# Nanobody design against UPF0235 protein Acel_0486

The target was UPF0235 protein Acel_0486 from Acidothermus cellulolyticus.

Target sequence: MRLVIHVRPGSSRATVGGSHNGALIVAVREPAEHGRATDAALAAVAQAFGVPKSQVRLVSGATSRRKIIDVIDGDPVRLAELLAR

Starting nanobody, numbered sequentially rather than by an antibody scheme: QVQLQESGGGLVQTGGSLRLSCKASGRTFSKYSMAWSRQAPGKQREFVASISSKTGSTYYSGSVKGRFTVSRDNAKETVYLQMNDLKPEDSAVYYCAAVEVELVGGINKISRYWGRGTQVTVSS

Predicted structure:
């Protein structure tokens, strides 16, 4: 399942939920340095969808807060619930 | 684009069983993840169960896990909810939903289609 996320690096809490301009908000504590925020965001998404981390892949937006990802075996019902938070 | 018709609701005694069906018509049933939700009078609609379009993976709310089983038959374009060991707190209108996600213009577009619901009443 391909989806768009909006990564918020350097947050006080790590959370997944809500929407920003149609993207799923992924807040992480890690700074936007050397791919740290990106790696943390993929792990947080894996946990939120209940899939192994290896099943969450960056598709595009390595240097952007707005990223397209692939969640292998991700459930659209779960995404709808997360977006509504 | 997809029309949903629930059936199988009714009146049942505590400890009893019911099987709900949701017949889909319209485009490509197999691409939708299917869900059951319920709404009791004066309460918000709550998630019950879902079944993924791709893998058939199932998810349940904590209140129904171990008692309810969701399944799908793509050839019949039907999703089922087997409800066992029913309790009075399970009394509600049960809704079927079809859910799809697409990336459109860089936005997560959620398409969600609801059935009209079927009443389940569990007497003590």
């Amino acid at each position: 399942m391909r989806l768009v996320i909006h990564v918020r690096p350097g947050s006080s809490r790590a959370t997944v939920g809500g929407s920003h301009n149609g993207a799923l908000i992924v807040a992480v504590r890690e700074p936007a340095e050397h791919g740290r925020a990106t790696d943390a965001a993929l792990a947080a998404v894996a946990q939120a969808f209940g899939v192994p981390k290896s099943q969450v892949r960056l598709v595009s937006g390595a240097t952007s807060r707005r990223k397209i990802i692939d969640v292998i075996d991700g459930d659209p019902v779960r995404l709808a619930e997360l977006l509504a938070r | 684009q997809v029309q949903l018709q629930e059936s199988g609701g009714g009146l049942v005694q505590t400890g009893g069983s019911l099987r709900l069906s949701c017949k889909a018509s319209g485009r490509t049933f197999s691409k939708y993840s299917m869900a059951w939700s319920r709404q009791a009078p004066g309460k918000q609609r709550e998630f019950v169960a879902s079944i993924s379009s791709k893998t058939g993976s199932t998810y349940y709310s904590g209140s129904v896990k171990g008692r309810f089983t969701v399944s799908r038959d793509n050839a019949k374009e039907t999703v089922y909810l087997q409800m066992n060991d029913l309790k009075p707190e399970d009394s509600a209108v049960y809704y079927c939903a079809a859910v799809e996600v697409e990336l459109v213009g860089g936005i997560n577009k959620i398409s969600r289609y609801w059935g009209r619901g079927t009443q389940v009443t569990v007497s003590s």

All structures and binding outcomes here were predicted by a computer model, and none was measured.

## 1. Position 55

Changing threonine 55 to isoleucine in CDR2 left the score about level, and the starting nanobody remained the working design. Both side chains packed against target Asp73, suggesting that the hydroxyl mattered little. Binder Val101 also reached target Met1, without evident benefit.

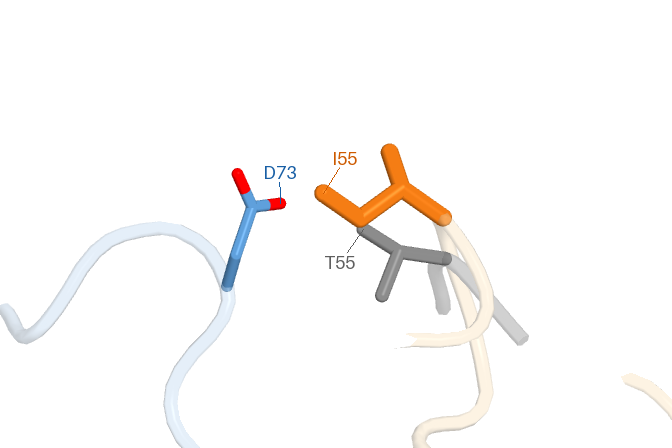
Threonine 55 (gray) to isoleucine (orange), with target Asp73 (blue). In every panel, a dashed line is a polar contact in that particular model; the description keeps to bonds found in a majority of the models.

## 2. Position 100

Substituting glutamate 100 to arginine in CDR3 gave a predicted gain and was carried forward. Neither residue held a steady contact with the target, so the contacts offered no explanation. The charge reversal may have acted through longer-range electrostatics or loop shape.

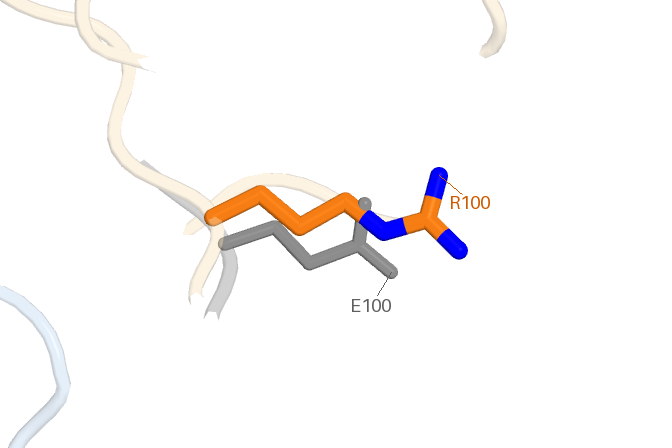
Glutamate 100 to arginine, with no target residue near enough to draw.

## 3. Position 110

The CDR3 variant isoleucine 110 to leucine scored alongside the working design and was not kept. Isoleucine had rested on Ala80 and Leu83 of the target helix, whereas leucine met only Ala80. The Leu83 contact was apparently dispensable from this position.

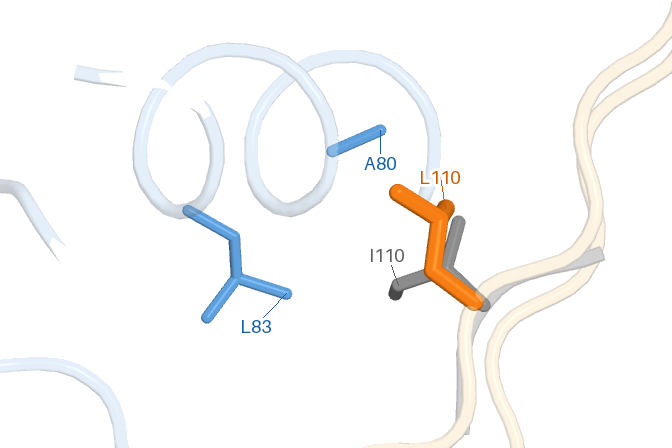
Isoleucine 110 to leucine, with target Ala80 and Leu83.

## 4. Position 103

Leucine 103 to asparagine, in CDR3, produced a large predicted loss and was dropped. Leucine had packed against target Val4 and Ile68; asparagine only grazed these, along with Arg2 and Leu3. A polar amide was probably a poor cover for this hydrophobic patch.

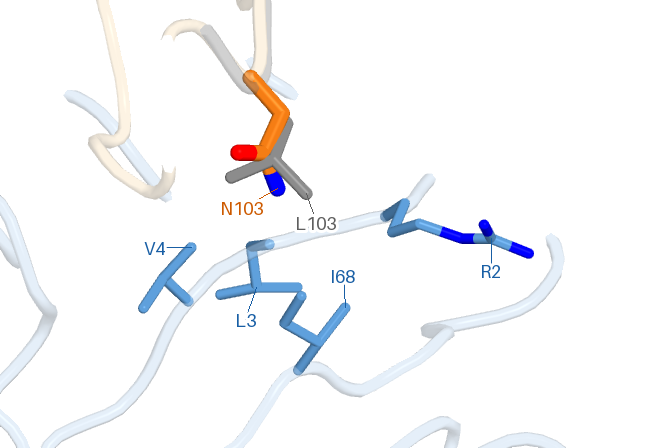
Leucine 103 to asparagine, with target Arg2, Leu3, Val4 and Ile68.

## 5. Position 52

With serine 52 to asparagine in CDR2, the variant was superior by the score and became the working design. Serine had made no lasting contact, while the longer asparagine brushed target Pro76. So faint a touch did not clearly account for the gain.

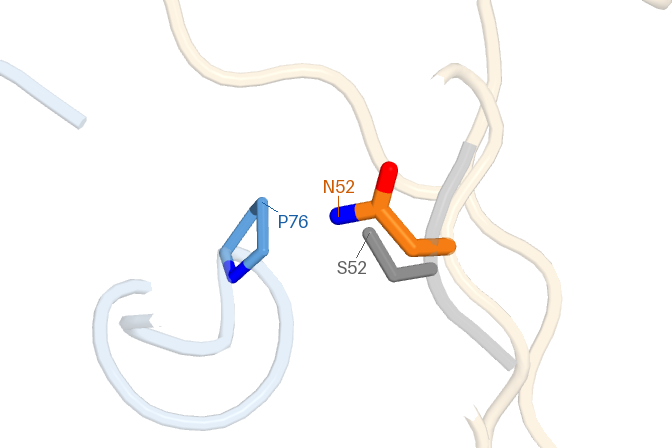
Serine 52 to asparagine, with target Pro76.

## 6. Position 35

Alanine 35 to proline, in CDR1, was predicted to destabilize the complex and was discarded. Proline still packed against target Val77, but the binder's framework Phe47 lost its contact there, while binder Leu103 gained one with target Leu3. The rigid ring may have disturbed the close fit around Val77.

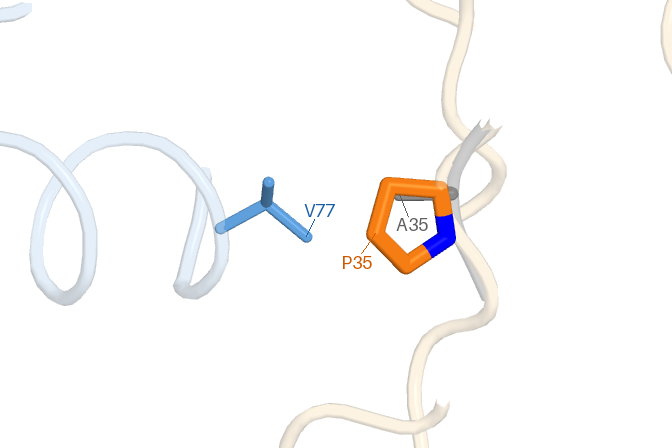
Alanine 35 to proline, with target Val77.

## 7. Position 50

The CDR2 substitution serine 50 to tyrosine scored far below the working design, which was retained. Serine had hydrogen-bonded to target Asp75 and packed against Val77; tyrosine touched both but made no such bond. Binder Phe47 also lost target Val77, and binder Tyr59 lost its Asp75 packing and its hydrogen bond to the target's Asp73 backbone. The ring probably crowded a site suited to a small hydrogen-bond donor.

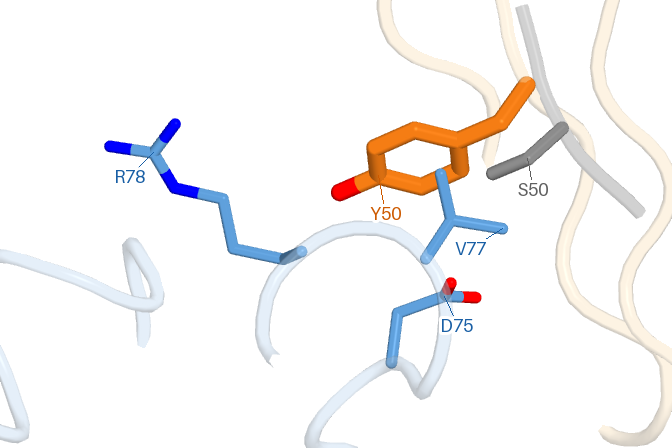
Serine 50 to tyrosine, with target Asp75, Val77 and Arg78.

## 8. Position 107

Shortening isoleucine 107 to valine in CDR3 made little predicted difference, and isoleucine stayed. Both branched side chains lay against Gly22 in a target loop, so the extra carbon seemed unnecessary.

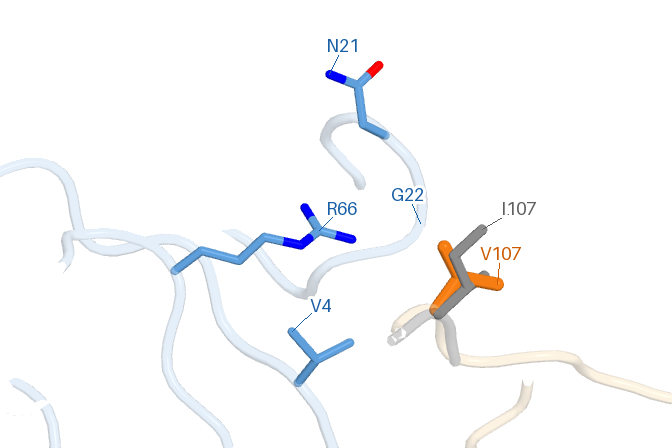
Isoleucine 107 to valine, with target Val4, Asn21, Gly22 and Arg66.

## 9. Position 108

Asparagine 108 to glutamine, in CDR3, was inferior by the score and was set aside. Both amides packed against target Leu3 and Val4 and hydrogen-bonded to the backbone of Val4 and Gly22. Glutamine, however, lost the Leu83 contact and a separate backbone-to-backbone bond with Gly22. Binder Ile107 also left Gly22, while binder Arg112 settled against target Ala80. The longer amide may have held the loop's main chain out of position.

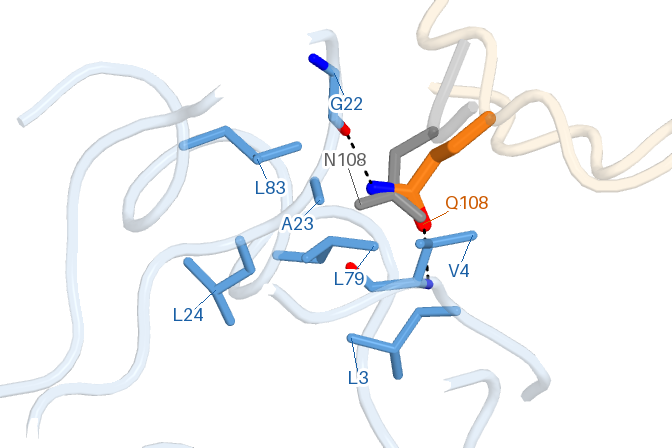
Asparagine 108 to glutamine, with target Leu3, Val4, Gly22 and Leu83 among the surrounding residues.

## 10. Position 112

A predicted loss followed the CDR3 substitution arginine 112 to valine, so arginine was kept. It had lightly touched target Ala80, Glu81 and Ala84, whereas valine grazed only Ala80, and the binding pose shifted. On the binder, Asn52 replaced Ser50 in hydrogen bonding to target Asp75, and Ile107 gained target Val4 and Ile68. Binder Tyr59 lost its bond to target Asp73, and binder Val101 left target Leu79. Arginine's reach and positive charge near Glu81 may have helped orient the nanobody.

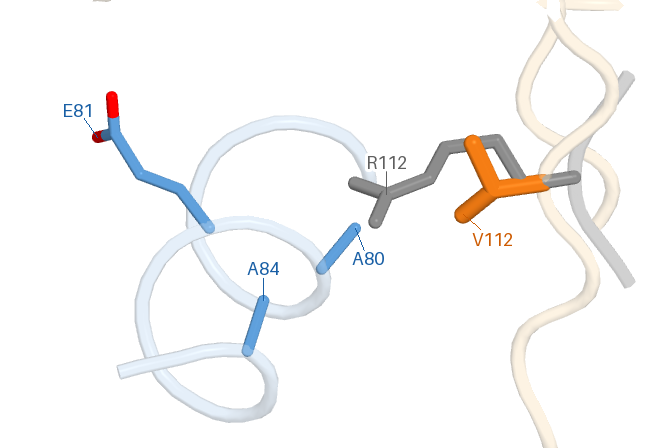
Arginine 112 to valine, with target Ala80, Glu81 and Ala84.

## 11. Position 35

Enlarging alanine 35 to tryptophan in CDR1 was predicted to destabilize the complex severely, and alanine remained. Both packed against target Val77, so the contacts alone did not explain the drop. Together with the proline variant, it suggested that there was little room for more than a methyl group.

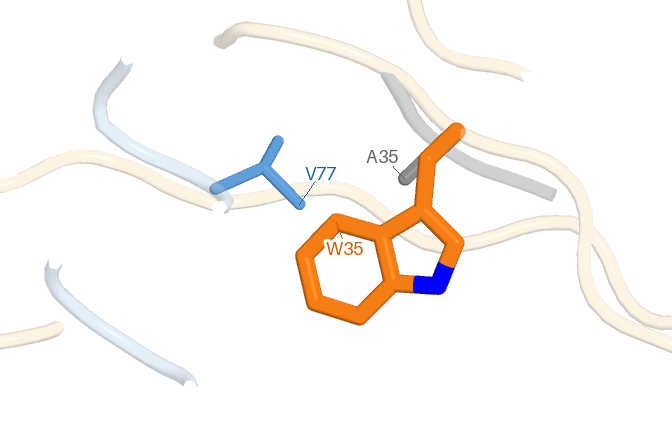
Alanine 35 to tryptophan, with target Val77.

## 12. Position 33

Serine 33 to glutamate, in CDR1, brought a large predicted loss and was not adopted. Serine had only skimmed target Pro76 and Val77, while glutamate pressed against both. Binder Tyr59 lost its bond to target Asp73, and binder Asn108 lost target Leu3. Placing a carboxylate against nonpolar residues, in an otherwise acidic region, probably cost more than the added packing returned.

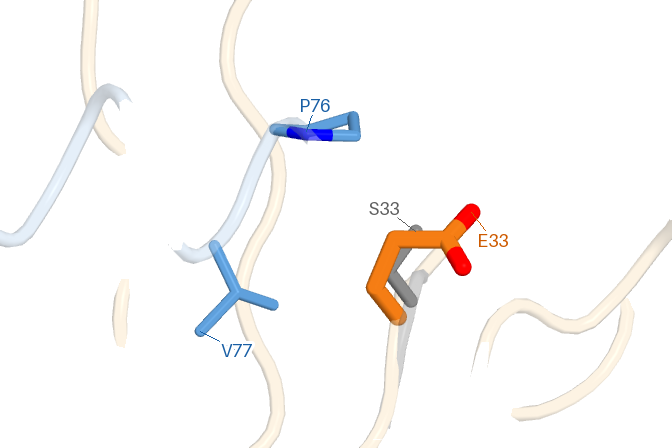
Serine 33 to glutamate, with target Pro76 and Val77.

## 13. Position 59

The variant tyrosine 59 to phenylalanine, in CDR2, was about equal by the score, leaving the working design unchanged. Removing the hydroxyl eliminated the hydrogen bond to the target's Asp73 backbone, but the ring still packed against Asp75. That bond appeared to contribute little, making it an unlikely cause of the earlier losses in which it broke.

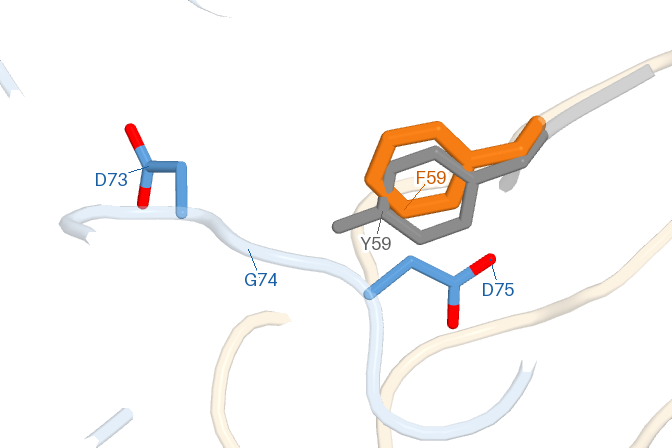
Tyrosine 59 to phenylalanine, with target Asp73, Gly74 and Asp75.

## 14. Position 108

Asparagine 108 to leucine, in CDR3, yielded neither a clear predicted gain nor a loss and was not carried forward. Leucine gave up the side-chain hydrogen bonds, kept target Leu3, Val4 and Leu83, and added Leu79. Nearby, binder Leu103 traded target Ile68 for Leu3, and binder Ile107 left target Gly22.

Hydrophobic packing may have compensated for the missing amide. Unlike glutamine, leucine preserved both the Leu83 contact and the main-chain bond to Gly22, which might explain why it was tolerated.

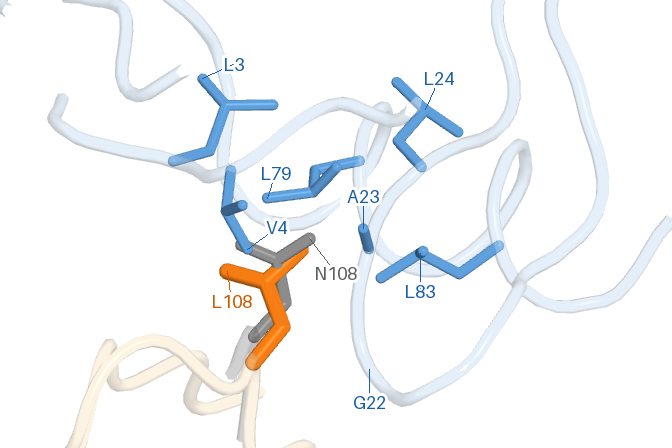
Asparagine 108 to leucine, with target Leu3, Val4, Gly22, Leu79 and Leu83 among the surrounding residues.

## 15. Position 110

Isoleucine 110 to proline, in CDR3, was predicted to stabilize the complex and entered the working design. Proline kept target Leu83 but released Ala80, which binder Val101 took up while leaving Pro76. Binder Leu103 lost target Ile68, and binder Asn108 lost target Leu3. With no added packing overall, the contacts did not explain the gain. Proline may have stiffened the loop in a favorable shape, which leucine would not have done.

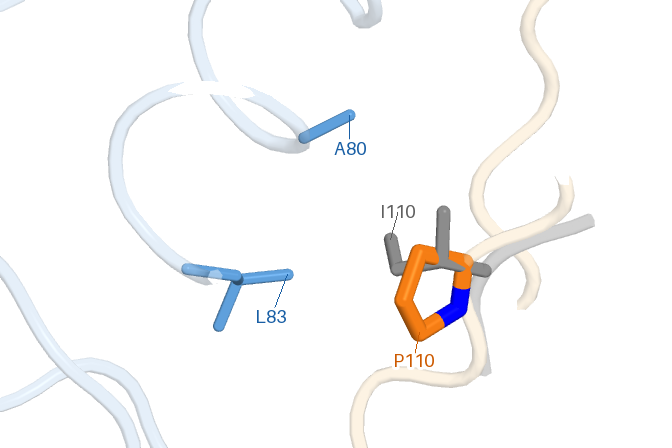
Isoleucine 110 to proline, with target Ala80 and Leu83.

## 16. Position 103

The CDR3 substitution leucine 103 to phenylalanine scored level with the working design, and leucine was retained. Leucine now lay against target Arg2 and Val4. The ring added Leu3 and Ile68, but binder Asn108 lost its packing on Val4. Considered with the asparagine variant, this suggested that hydrophobic character mattered more than extra size.

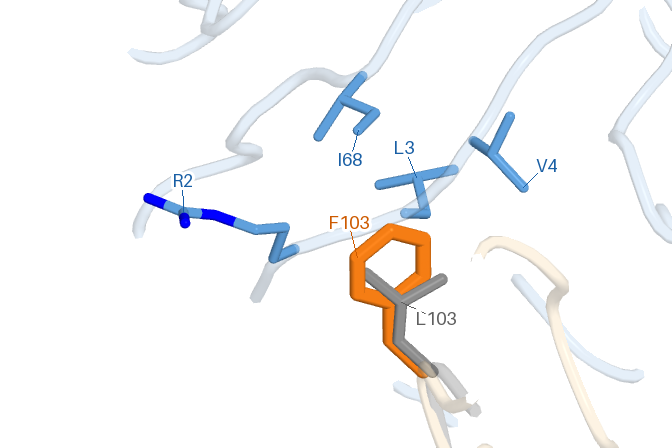
Leucine 103 to phenylalanine, with target Arg2, Leu3, Val4 and Ile68.

## 17. Position 59

Tyrosine 59 to arginine, in CDR2, had no clear predicted effect and was not kept. Arginine lost the bond to the target's Asp73 backbone, still packed against Asp75, and formed salt bridges with Asp75 and Glu81. It also lay against target Arg78, whose like charge may have offset those attractions.

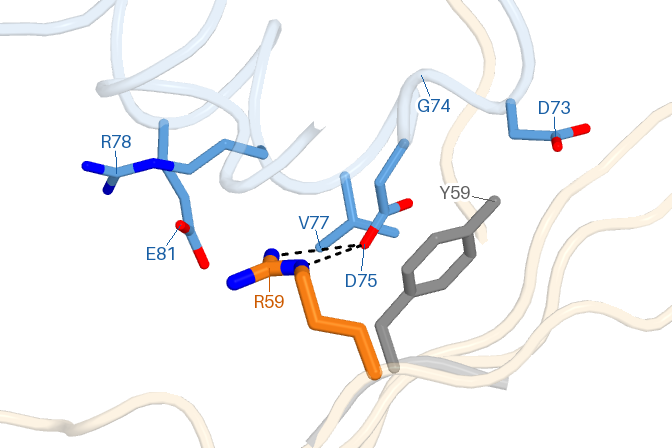
Tyrosine 59 to arginine, with target Asp75, Arg78 and Glu81 among the surrounding residues.

## The resulting design

The best design combined glutamate 100 to arginine, serine 52 to asparagine and isoleucine 110 to proline. It scored far above the starting nanobody, and its interface was predicted with confidence.

Final sequence: QVQLQESGGGLVQTGGSLRLSCKASGRTFSKYSMAWSRQAPGKQREFVASINSKTGSTYYSGSVKGRFTVSRDNAKETVYLQMNDLKPEDSAVYYCAAVRVELVGGINKPSRYWGRGTQVTVSS

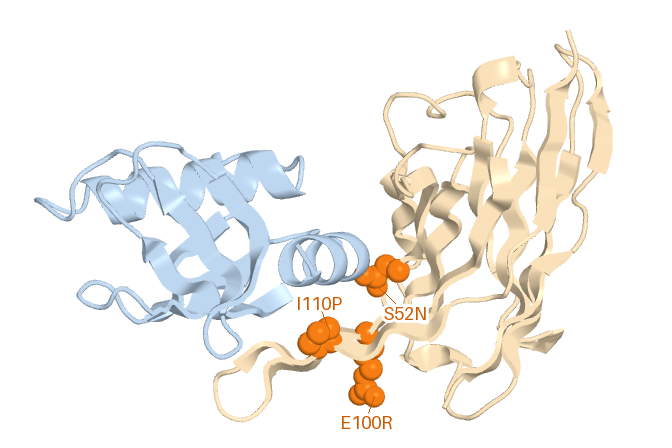
The final complex, with the target in pale blue, the binder in pale orange and the substituted side chains as orange spheres.

## What the predictions favored

Around target Asp75, Pro76 and Val77, the predictions favored small binder residues: Ser33, Ala35 and the hydrogen-bonding Ser50, with Phe47 and Val99 completing the packing on Val77. Glutamate at 33, proline or tryptophan at 35, and tyrosine at 50 were all disfavored.

CDR3 carried the other half of the modelled interface. Binder position 103 called for a hydrophobic side chain, leucine or phenylalanine, over target Val4, and asparagine there was costly. Binder position 108 accepted asparagine or leucine, both preserving the main-chain bond to target Gly22, while glutamine was disfavored. Binder Val101 covered target Leu79 and Ala80, and the backbone of binder Gly106 bonded to target Arg66, though neither position was varied.

The predictions also preferred proline at binder position 110, asparagine at 52, and arginine at 100 and 112, despite their sparse or absent contacts. Positions 55, 59 and 107 tolerated the substitutions tried. Extra bulk near target Val77, and new salt bridges beside target Arg78, brought no predicted advantage.